Q: The target is a bacterial DUF4160 domain-containing protein: MPTVFQIGPYRFLFYASDGDEPIHIHVKREDNMAKFWIHPIRLAFNIGFSPHELRDIEKLIEENKTHVERKWNEFFGRC

The starting binder is a nanobody: QVQLVESGGGVVQAGGSLRLSCAASGSTDNIALMAWYRQAPGNVRRLVAAISGSGRKTNYEDSVRGRFTISRDNAENTVSLQMNSLKPEDTAIYYCNVLQDDEYSDIGPDSWGQGTQVTVSS

The predicted pose of the binder on its target:
């Protein structure tokens, strides 16, 4: 499964065309999906997550920001 | 690999309606999300509407909420956008987008159509 990391029921991942945009990450749980920008961390869109879940997800992204940045550069960076 | 073909674009008078259609073919397994984006001249491509892989959940850009309806036919892997009460500011190239979960790669597949022009005359 395409996964940058997983915490509990939340799977965090990138998609192939993501590198054409500012750094962001998608999060999935079952039929729910959201996209968050990273610089700064801010919701881009949400399908199905409750406001409470979005708050929890944002905190998880904050806690793992450096890992997200490293993996983004690995997949989409020139270096 | 999924190939996406949009149809239904055209020219319509303000207040009119159009229905866009996007047919997905090829390896259509594990669709996580299907969406419509639009790009007006001189602007970035922006999300218009999205529907979850099951078809049960949707989201809309605020400017189209109540006027546009996204729907999905799971049997035919087709996503549609019913656009009612069209306004000149809805004029744009509309793109179909599909995101998939792929067990073979660390990055999920992301497929885009060629786009279909929608022009709303006043």
């Amino acid at each position: 499964m395409p996964t940058v990391f997983q915490i509990g029921p939340y799977r965090f991942l990138f998609y192939a065309s993501d590198g054409d945009e500012p750094i962001h990450i998608h999060v999935k749980r079952e039929d729910n999906m959201a996209k968050f920008w990273i610089h700064p961390i801010r919701l881009a869109f949400n399908i199905g997550f409750s406001p409470h879940e979005l708050r929890d997800i944002e905190k998880l992204i904050e806690e793992n920001k450096t890992h997200v940045e490293r993996k983004w550069n690995e997949f989409f960076g020139r270096c | 690999q999924v190939q996406l073909v949009e149809s239904g674009g055209g020219v319509v008078q303000a207040g009119g309606s159009l229905r866009l259609s996007c047919a997905a073919s090829g390896s259509t397994d594990n669709i996580a999300l299907m969406a419509w984006y639009r790009q007006a001249p001189g602007n970035v491509r922006r999300l218009v509407a999205a529907i979850s892989g099951s078809g049960r959940k949707t989201n809309y850009e605020d400017s189209v909420r109540g006027r546009f309806t996204i729907s999905r036919d799971n049997a035919e892997n087709t996503v549609s956008l019913q656009m009612n009460s069209l306004k000149p500011e809805d004029t744009a190239i509309y793109y179909c987008n599909v995101l998939q979960d792929d067990e073979y790669s660390d990055i999920g597949p992301d497929s885009w159509g060629q786009g279909t022009q929608v022009t709303v005359s006043s």

Where do they meet?

A: Every structure here, and every gain, loss or tie, is computed rather than measured. Numbering runs sequentially along each chain, not by an antibody scheme. The binder's CDR1, CDR2 and framework cover target strand residues Met33, Phe45 and Ile47, and CDR2 hydrogen-bonds to target Asp31. CDR3 reaches the target's Arg11 and Lys28, its Phe14 to Ser17 loop, and its helical Phe75 and Phe76.

Q: Binder Leu99 rests on target Tyr15 and Met33, and binder Ile107 on target Tyr15, Ala16, Phe75 and Phe76. Could Leu99Ile/Ile107Arg weaken the interaction?

A: Yes, it likely weakens it greatly, and no reliable pose emerges. A charge in that aromatic patch is a plausible cause, though the two mutations cannot be separated.

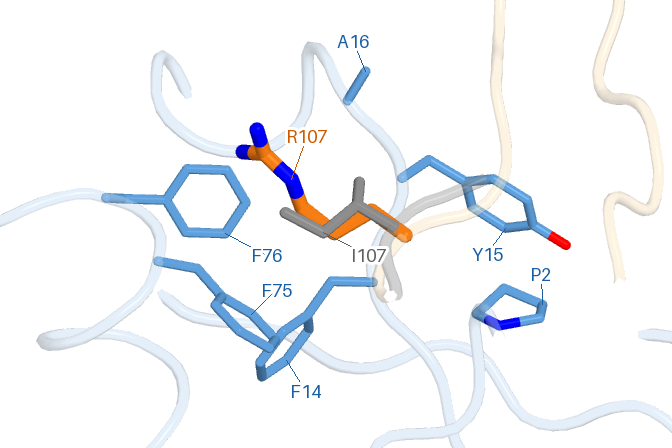
Ile107Arg, with the old side chain gray, the new one orange, and target residues including Phe75 and Phe76 blue. Only one of the repeated predictions is pictured each time, with dashes for its possible hydrogen bonds; the description keeps to bonds found in a majority of the models.

Q: Binder Gly53 bonds through its backbone to target Asp31, while binder Asn59 bonds to the target's Asn46 backbone and touches its Ile47. Would Gly53Pro/Asn59Lys bind less well?

A: Yes, less well by prediction. Both new residues still touch the target, but both hydrogen bonds go, which may explain it. Proline has no backbone NH to donate.

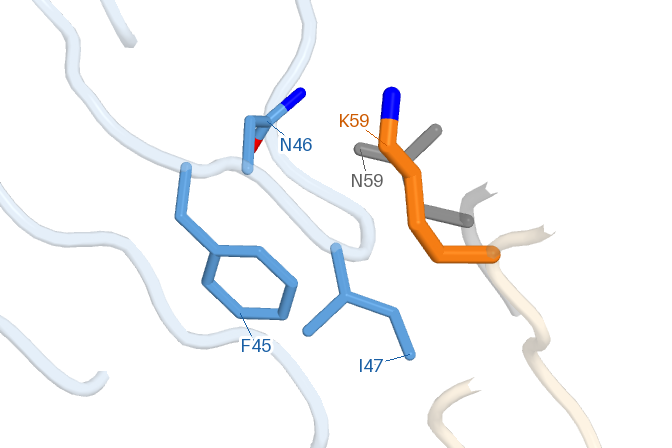
Asn59Lys beside target Phe45, Asn46 and Ile47.

Q: Binder Ser52 hydrogen-bonds to target Asp31, and binder Asp101 forms salt bridges with target Arg11 and Lys28; binder Thr58 and Asp102 only graze the surface. Does Ser52Lys/Thr58Ile/Asp101Leu/Asp102Leu favour or disfavour binding?

A: It is predicted to disfavour binding strongly, leaving no trustworthy pose. Removing two polar anchors together is probably too costly.

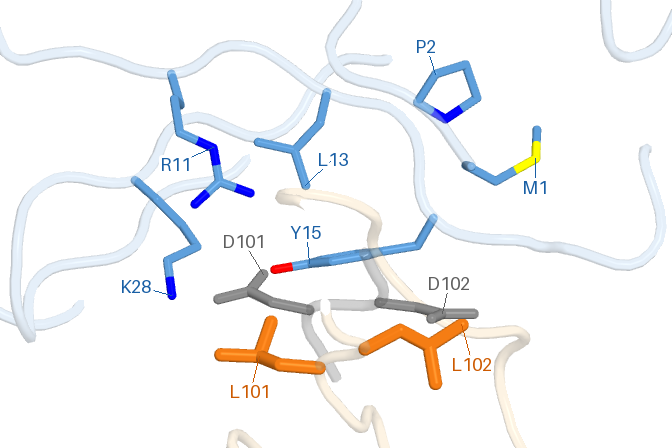
Asp101Leu and Asp102Leu near target Met1, Arg11 and Lys28.

Q: Binder Leu33 covers target Met33, Phe45 and Ile47, and binder Gly108 pairs with the backbone of target Phe14 and Ala16. Binder Arg56 and Glu103 are peripheral. Could Leu33Phe/Arg56Lys/Glu103Trp/Gly108Asn weaken the interaction?

A: Yes, it is expected to. Binder Asn108 gains contacts with target Pro2, Leu13 and Tyr15, but binder Phe33 misses target Phe45, and binder Asp106 leaves target Phe75. Those losses may outweigh the gains.

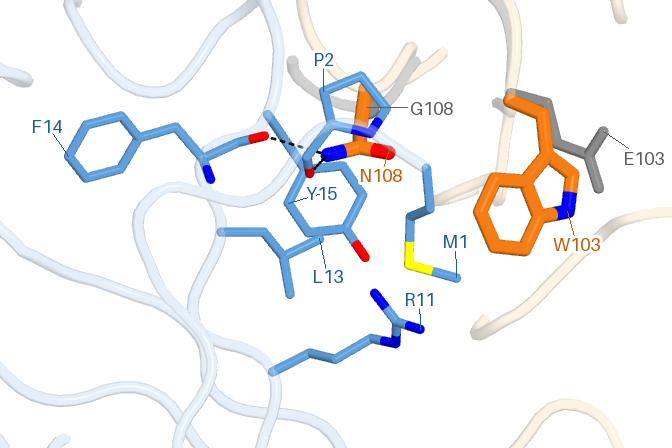
Gly108Asn and Glu103Trp near target Met1, Pro2 and Leu13.

Q: Binder Ala32 touches target Lys28, and binder Pro109 brushes target Tyr15. Would Ala32Tyr/Leu33Ile/Asp101Asn/Pro109Ile, which also changes that leucine and the salt-bridging aspartate, bind less well?

A: Yes, far less well in the prediction, and the candidate cannot be placed with confidence. Losing the charge is one suspect among four changes.

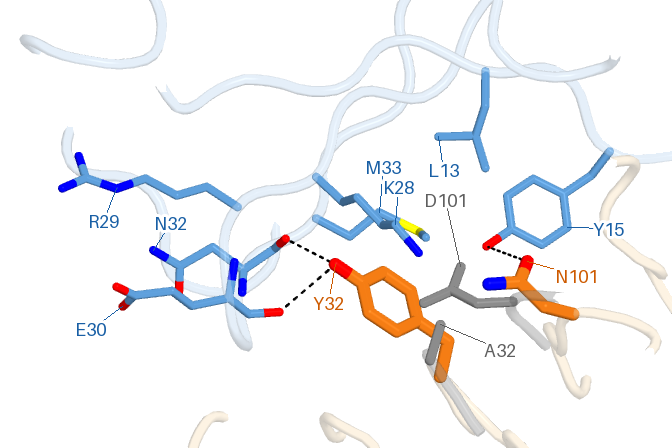
Ala32Tyr and Asp101Asn near target Tyr15 and Lys28.

Q: Binder Asp110 lies against target Tyr15 and Ser17, near the target's similarly charged Asp18. Does Asp110Ser favour or disfavour binding?

A: Neither, as modelled. The serine touches target Ala16, and relief from repulsion perhaps offsets the lost packing. The starting design remains the current lead.

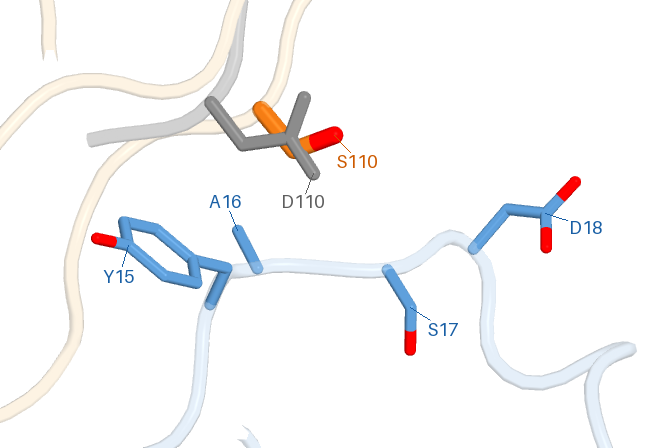
Asp110Ser beside target Tyr15, Ala16, Ser17 and Asp18.

Q: Ser52Tyr/Leu99Phe replaces the serine bonded to target Asp31 and the leucine on target Tyr15 and Met33. Could it weaken the interaction?

A: Yes, a large loss is predicted, with no dependable pose. Either ring may be too bulky for its position.

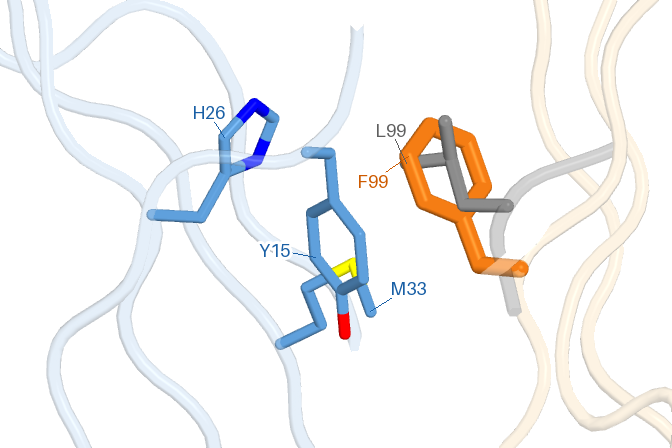
Leu99Phe among target Tyr15, His26 and Met33.

Q: Binder Ser54 bonds to target Asp31 through both backbone and side chain. Would Ser54His bind less well?

A: No, it should bind about as well. Histidine keeps the backbone bond and leans on the aspartate, suggesting the hydroxyl is dispensable. It is not carried forward.

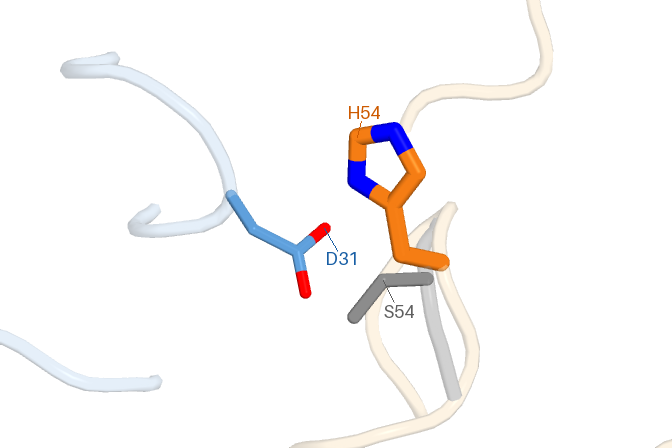
Ser54His beside target Asp31.

Q: Binder Ile107 sits among target Tyr15, Ala16, Phe75 and Phe76. Comment on whether Ile107Leu favours or disfavours binding.

A: It favours predicted binding and becomes the current lead. Leucine trades target Tyr15 for Phe14 while keeping the other three, so its different branching may suit this hydrophobic patch.

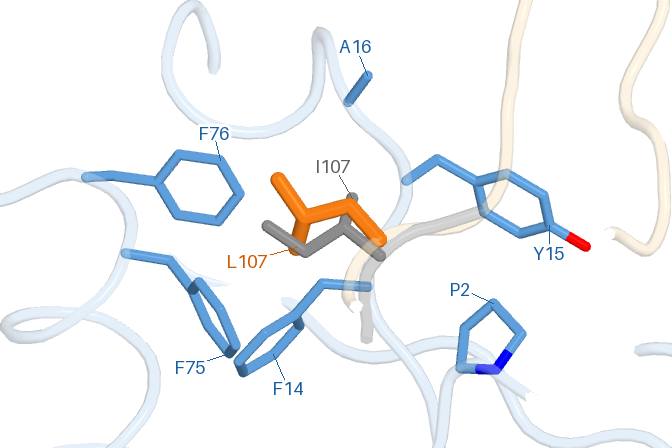
Ile107Leu among target Phe14, Ala16, Phe75 and Phe76.

Q: Binder Pro109 makes only glancing contact with target Tyr15. Could Pro109Phe weaken the interaction?

A: Unlikely; predicted binding stays similar, and the current lead stands. The ring hardly engages the target, and hydrogen bonds gained and lost elsewhere may cancel.

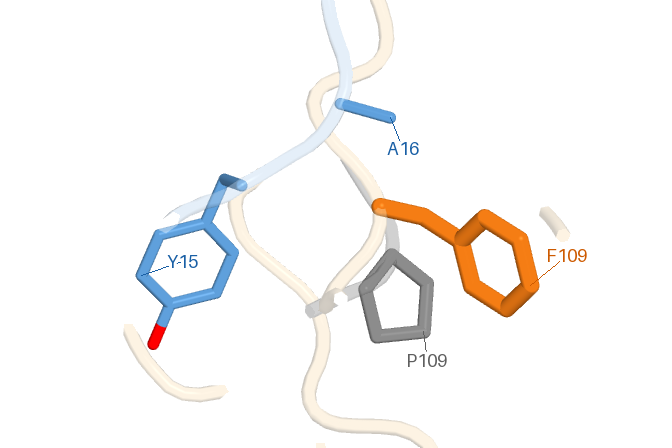
Pro109Phe beside target Tyr15 and Ala16.

Q: Binder Lys57 hydrogen-bonds to target Asn32, and binder Gly108 to target Phe14 and Ala16. Would Lys57Ala/Gly108Asp bind less well than the current lead?

A: Yes, it is predicted to bind far less well. The lysine's bond disappears. The aspartate keeps the backbone pairing but presses against target Leu13 and Tyr15, where burying a charge could be costly. Either mutation might dominate.

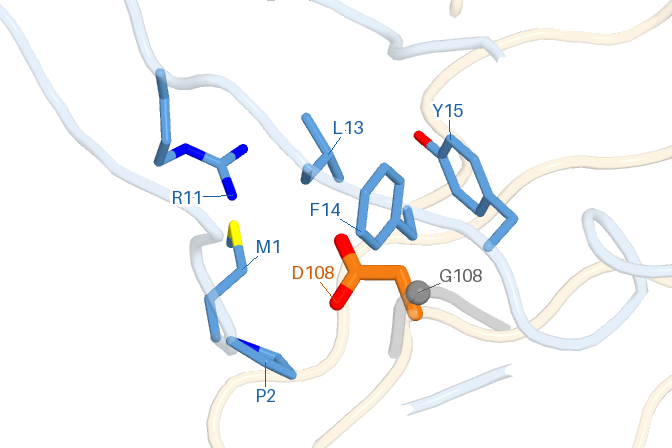
Gly108Asp near target Leu13, Phe14 and Tyr15.

Q: In the current lead, binder Glu103 pairs backbone to backbone with target Met1. Does Glu103Trp favour or disfavour binding?

A: Neither, by computation, so it is not kept. The bond survives and tryptophan adds packing on that methionine, but contact with a chain end may be worth little.

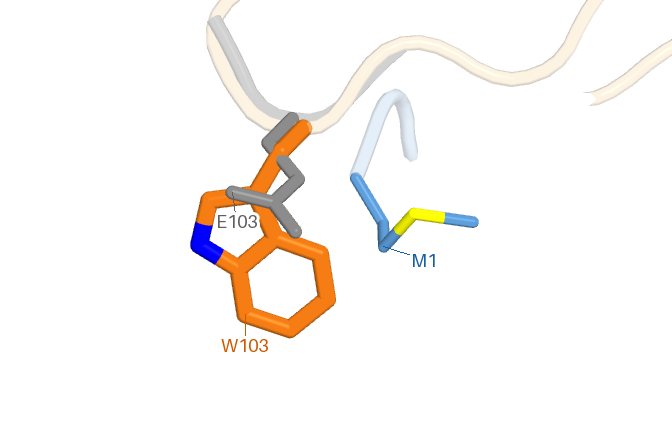
Glu103Trp beside target Met1.

Q: Binder Ala50 touches target Ile47, binder Leu107 occupies the aromatic patch, and binder Gln100 and Pro109 skim target Tyr15. Could Ala50Leu/Gln100Leu/Leu107Ile/Pro109Leu weaken the interaction?

A: Unlikely; it is expected to strengthen it. This becomes the current lead, with isoleucine restored at 107. Binder Leu50 spans target Phe45 and Ile47, while the other two new leucines stay marginal. Fuller coverage of that hydrophobic strand is a reasonable explanation, though no candidate isolates it.

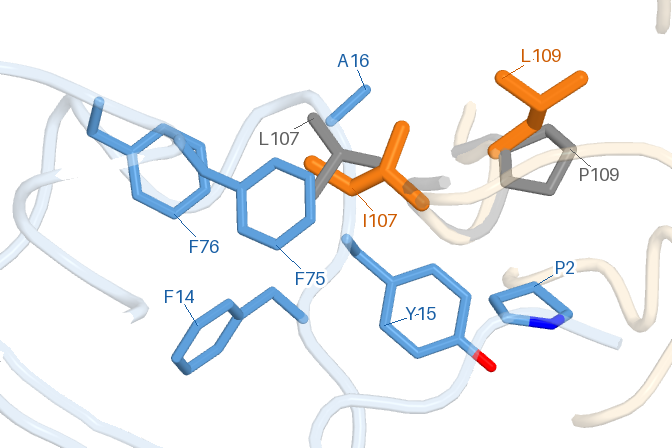
Leu107Ile and Pro109Leu near target Tyr15, Phe75 and Phe76.

Q: Binder Leu99 still contacts target Tyr15 and Met33. Would Leu99Ala bind less well?

A: Yes, less well as modelled. Alanine keeps the tyrosine contact but cannot reach the methionine, probably leaving a gap.

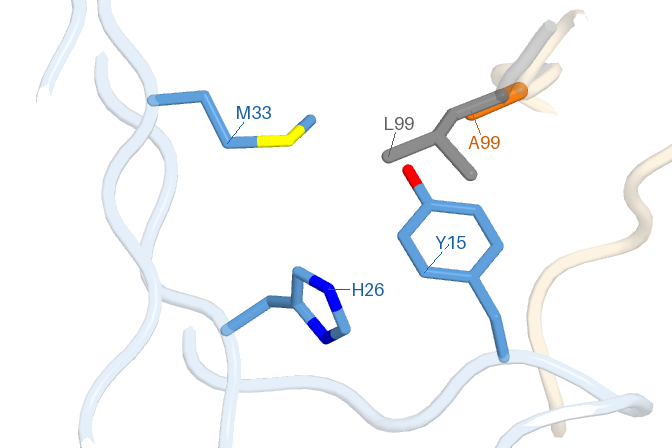
Leu99Ala among target Tyr15, His26 and Met33.

Q: Binder Gly53 has its backbone bond to target Asp31, while binder Asp110 touches target Tyr15 and hydrogen-bonds to target Ser17. Comment on whether Gly53Met/Asp110Glu favours or disfavours binding.

A: It is predicted to favour binding, and both mutations join the current lead. Methionine keeps the backbone bond. Glutamate bonds to target Ser17 and pairs its backbone with target Ala16, despite lying near the target's negative Glu21. Binder Asp101 and Asp106 gain bonds to target Tyr15 and Thr3, respectively. This richer network may be the reason, but neither mutation can take sole credit.

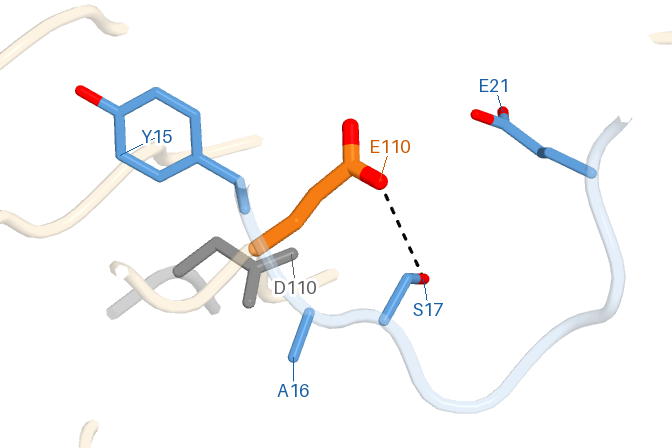
Asp110Glu near target Ala16, Ser17 and Glu21.

Q: Binder Met53 now holds that backbone bond, and binder Asp101 still bridges target Arg11 and Lys28. Could Met53Leu/Asp101Asn weaken the interaction?

A: Yes, weaker binding is expected. Leucine preserves the backbone bond and asparagine still bonds to target Tyr15, but both salt bridges vanish. That points to the missing charge.

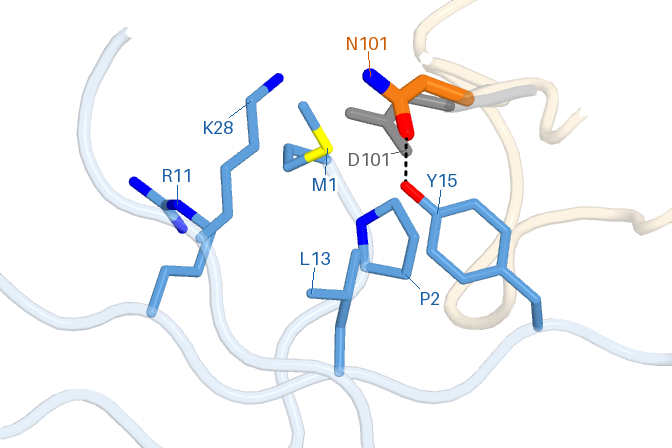
Asp101Asn near target Arg11, Tyr15 and Lys28.

Q: Binder Arg56 scarcely reaches target Asp31. Would Arg56Pro bind less well?

A: Yes, by prediction. Proline makes no lasting contact, binder Ser52 loses its bond to target Asp31, and packing on target Phe45 and Ile47 thins. Its constrained backbone may distort CDR2.

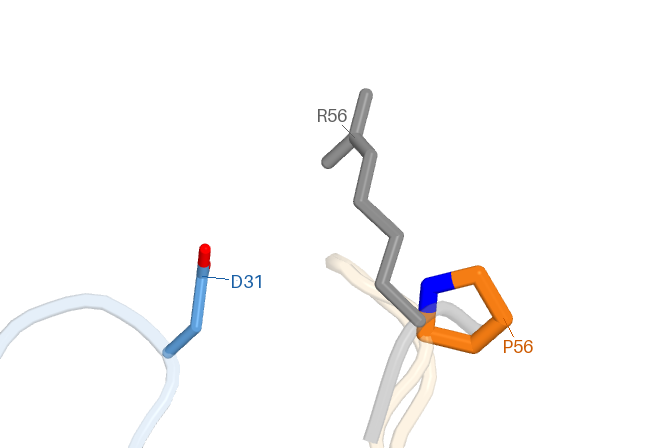
Arg56Pro near target Asp31.

Q: Binder Thr58 grazes target Ile47, and binder Gly108 pairs with target Phe14 and Ala16. Does Thr58Ile/Gly108Arg favour or disfavour binding?

A: It strongly disfavours computed binding. Isoleucine finds no stable contact, while arginine lies on target Leu13 and Tyr15, close to the target's positive Arg11. The binder shifts, and its residues 52 to 54 lose bonds to target Asp31. Arginine's bulk and charge plausibly drive the shift.

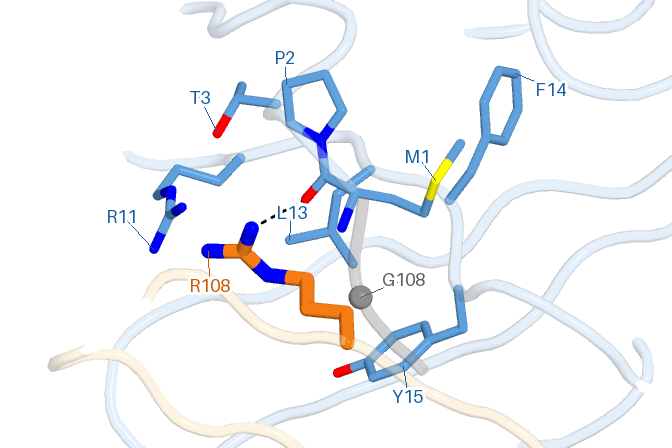
Gly108Arg near target Arg11, Leu13 and Tyr15.

Q: Which design is best overall?

A: The one carrying Ala50Leu/Gly53Met/Gln100Leu/Pro109Leu/Asp110Glu, which has a confidently modelled interface and is predicted to bind far better than the start: QVQLVESGGGVVQAGGSLRLSCAASGSTDNIALMAWYRQAPGNVRRLVALISMSGRKTNYEDSVRGRFTISRDNAENTVSLQMNSLKPEDTAIYYCNVLLDDEYSDIGLESWGQGTQVTVSS

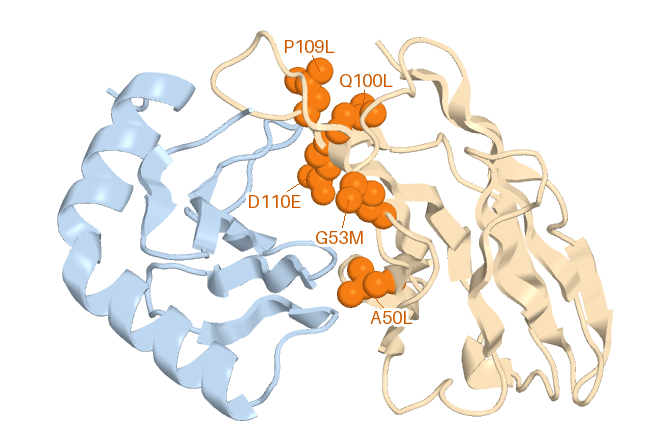
The final complex, with the target pale blue, the binder pale orange, and side chains that differ from the start as orange spheres.

Q: What does this target want from a binder?

A: The predictions favour aliphatic side chains on its hydrophobic patches: leucines at binder positions 33, 47 and 50 over target Met33, Phe45 and Ile47, leucine at binder 99 on target Tyr15 and Met33, and leucine or isoleucine at binder 107 against target Phe75 and Phe76.

They also favour polar anchors: binder Asp101 between target Arg11 and Lys28, binder residues 52 to 54 bonded to target Asp31, and binder Lys57 and Asn59 bonded to target Asn32 and Asn46. Along the target's Phe14 to Ser17 loop, the best design uses binder Gly108 and Glu110.

On the binder, they argue against alanine at 99 and proline at 56. Less certainly, since these came with other mutations, they also argue against proline at 53, neutralising 101, bulk at 52 or 99, arginine at 107, and replacing glycine at 108. Adding an aromatic ring at 103 or 109 brings no predicted gain by itself.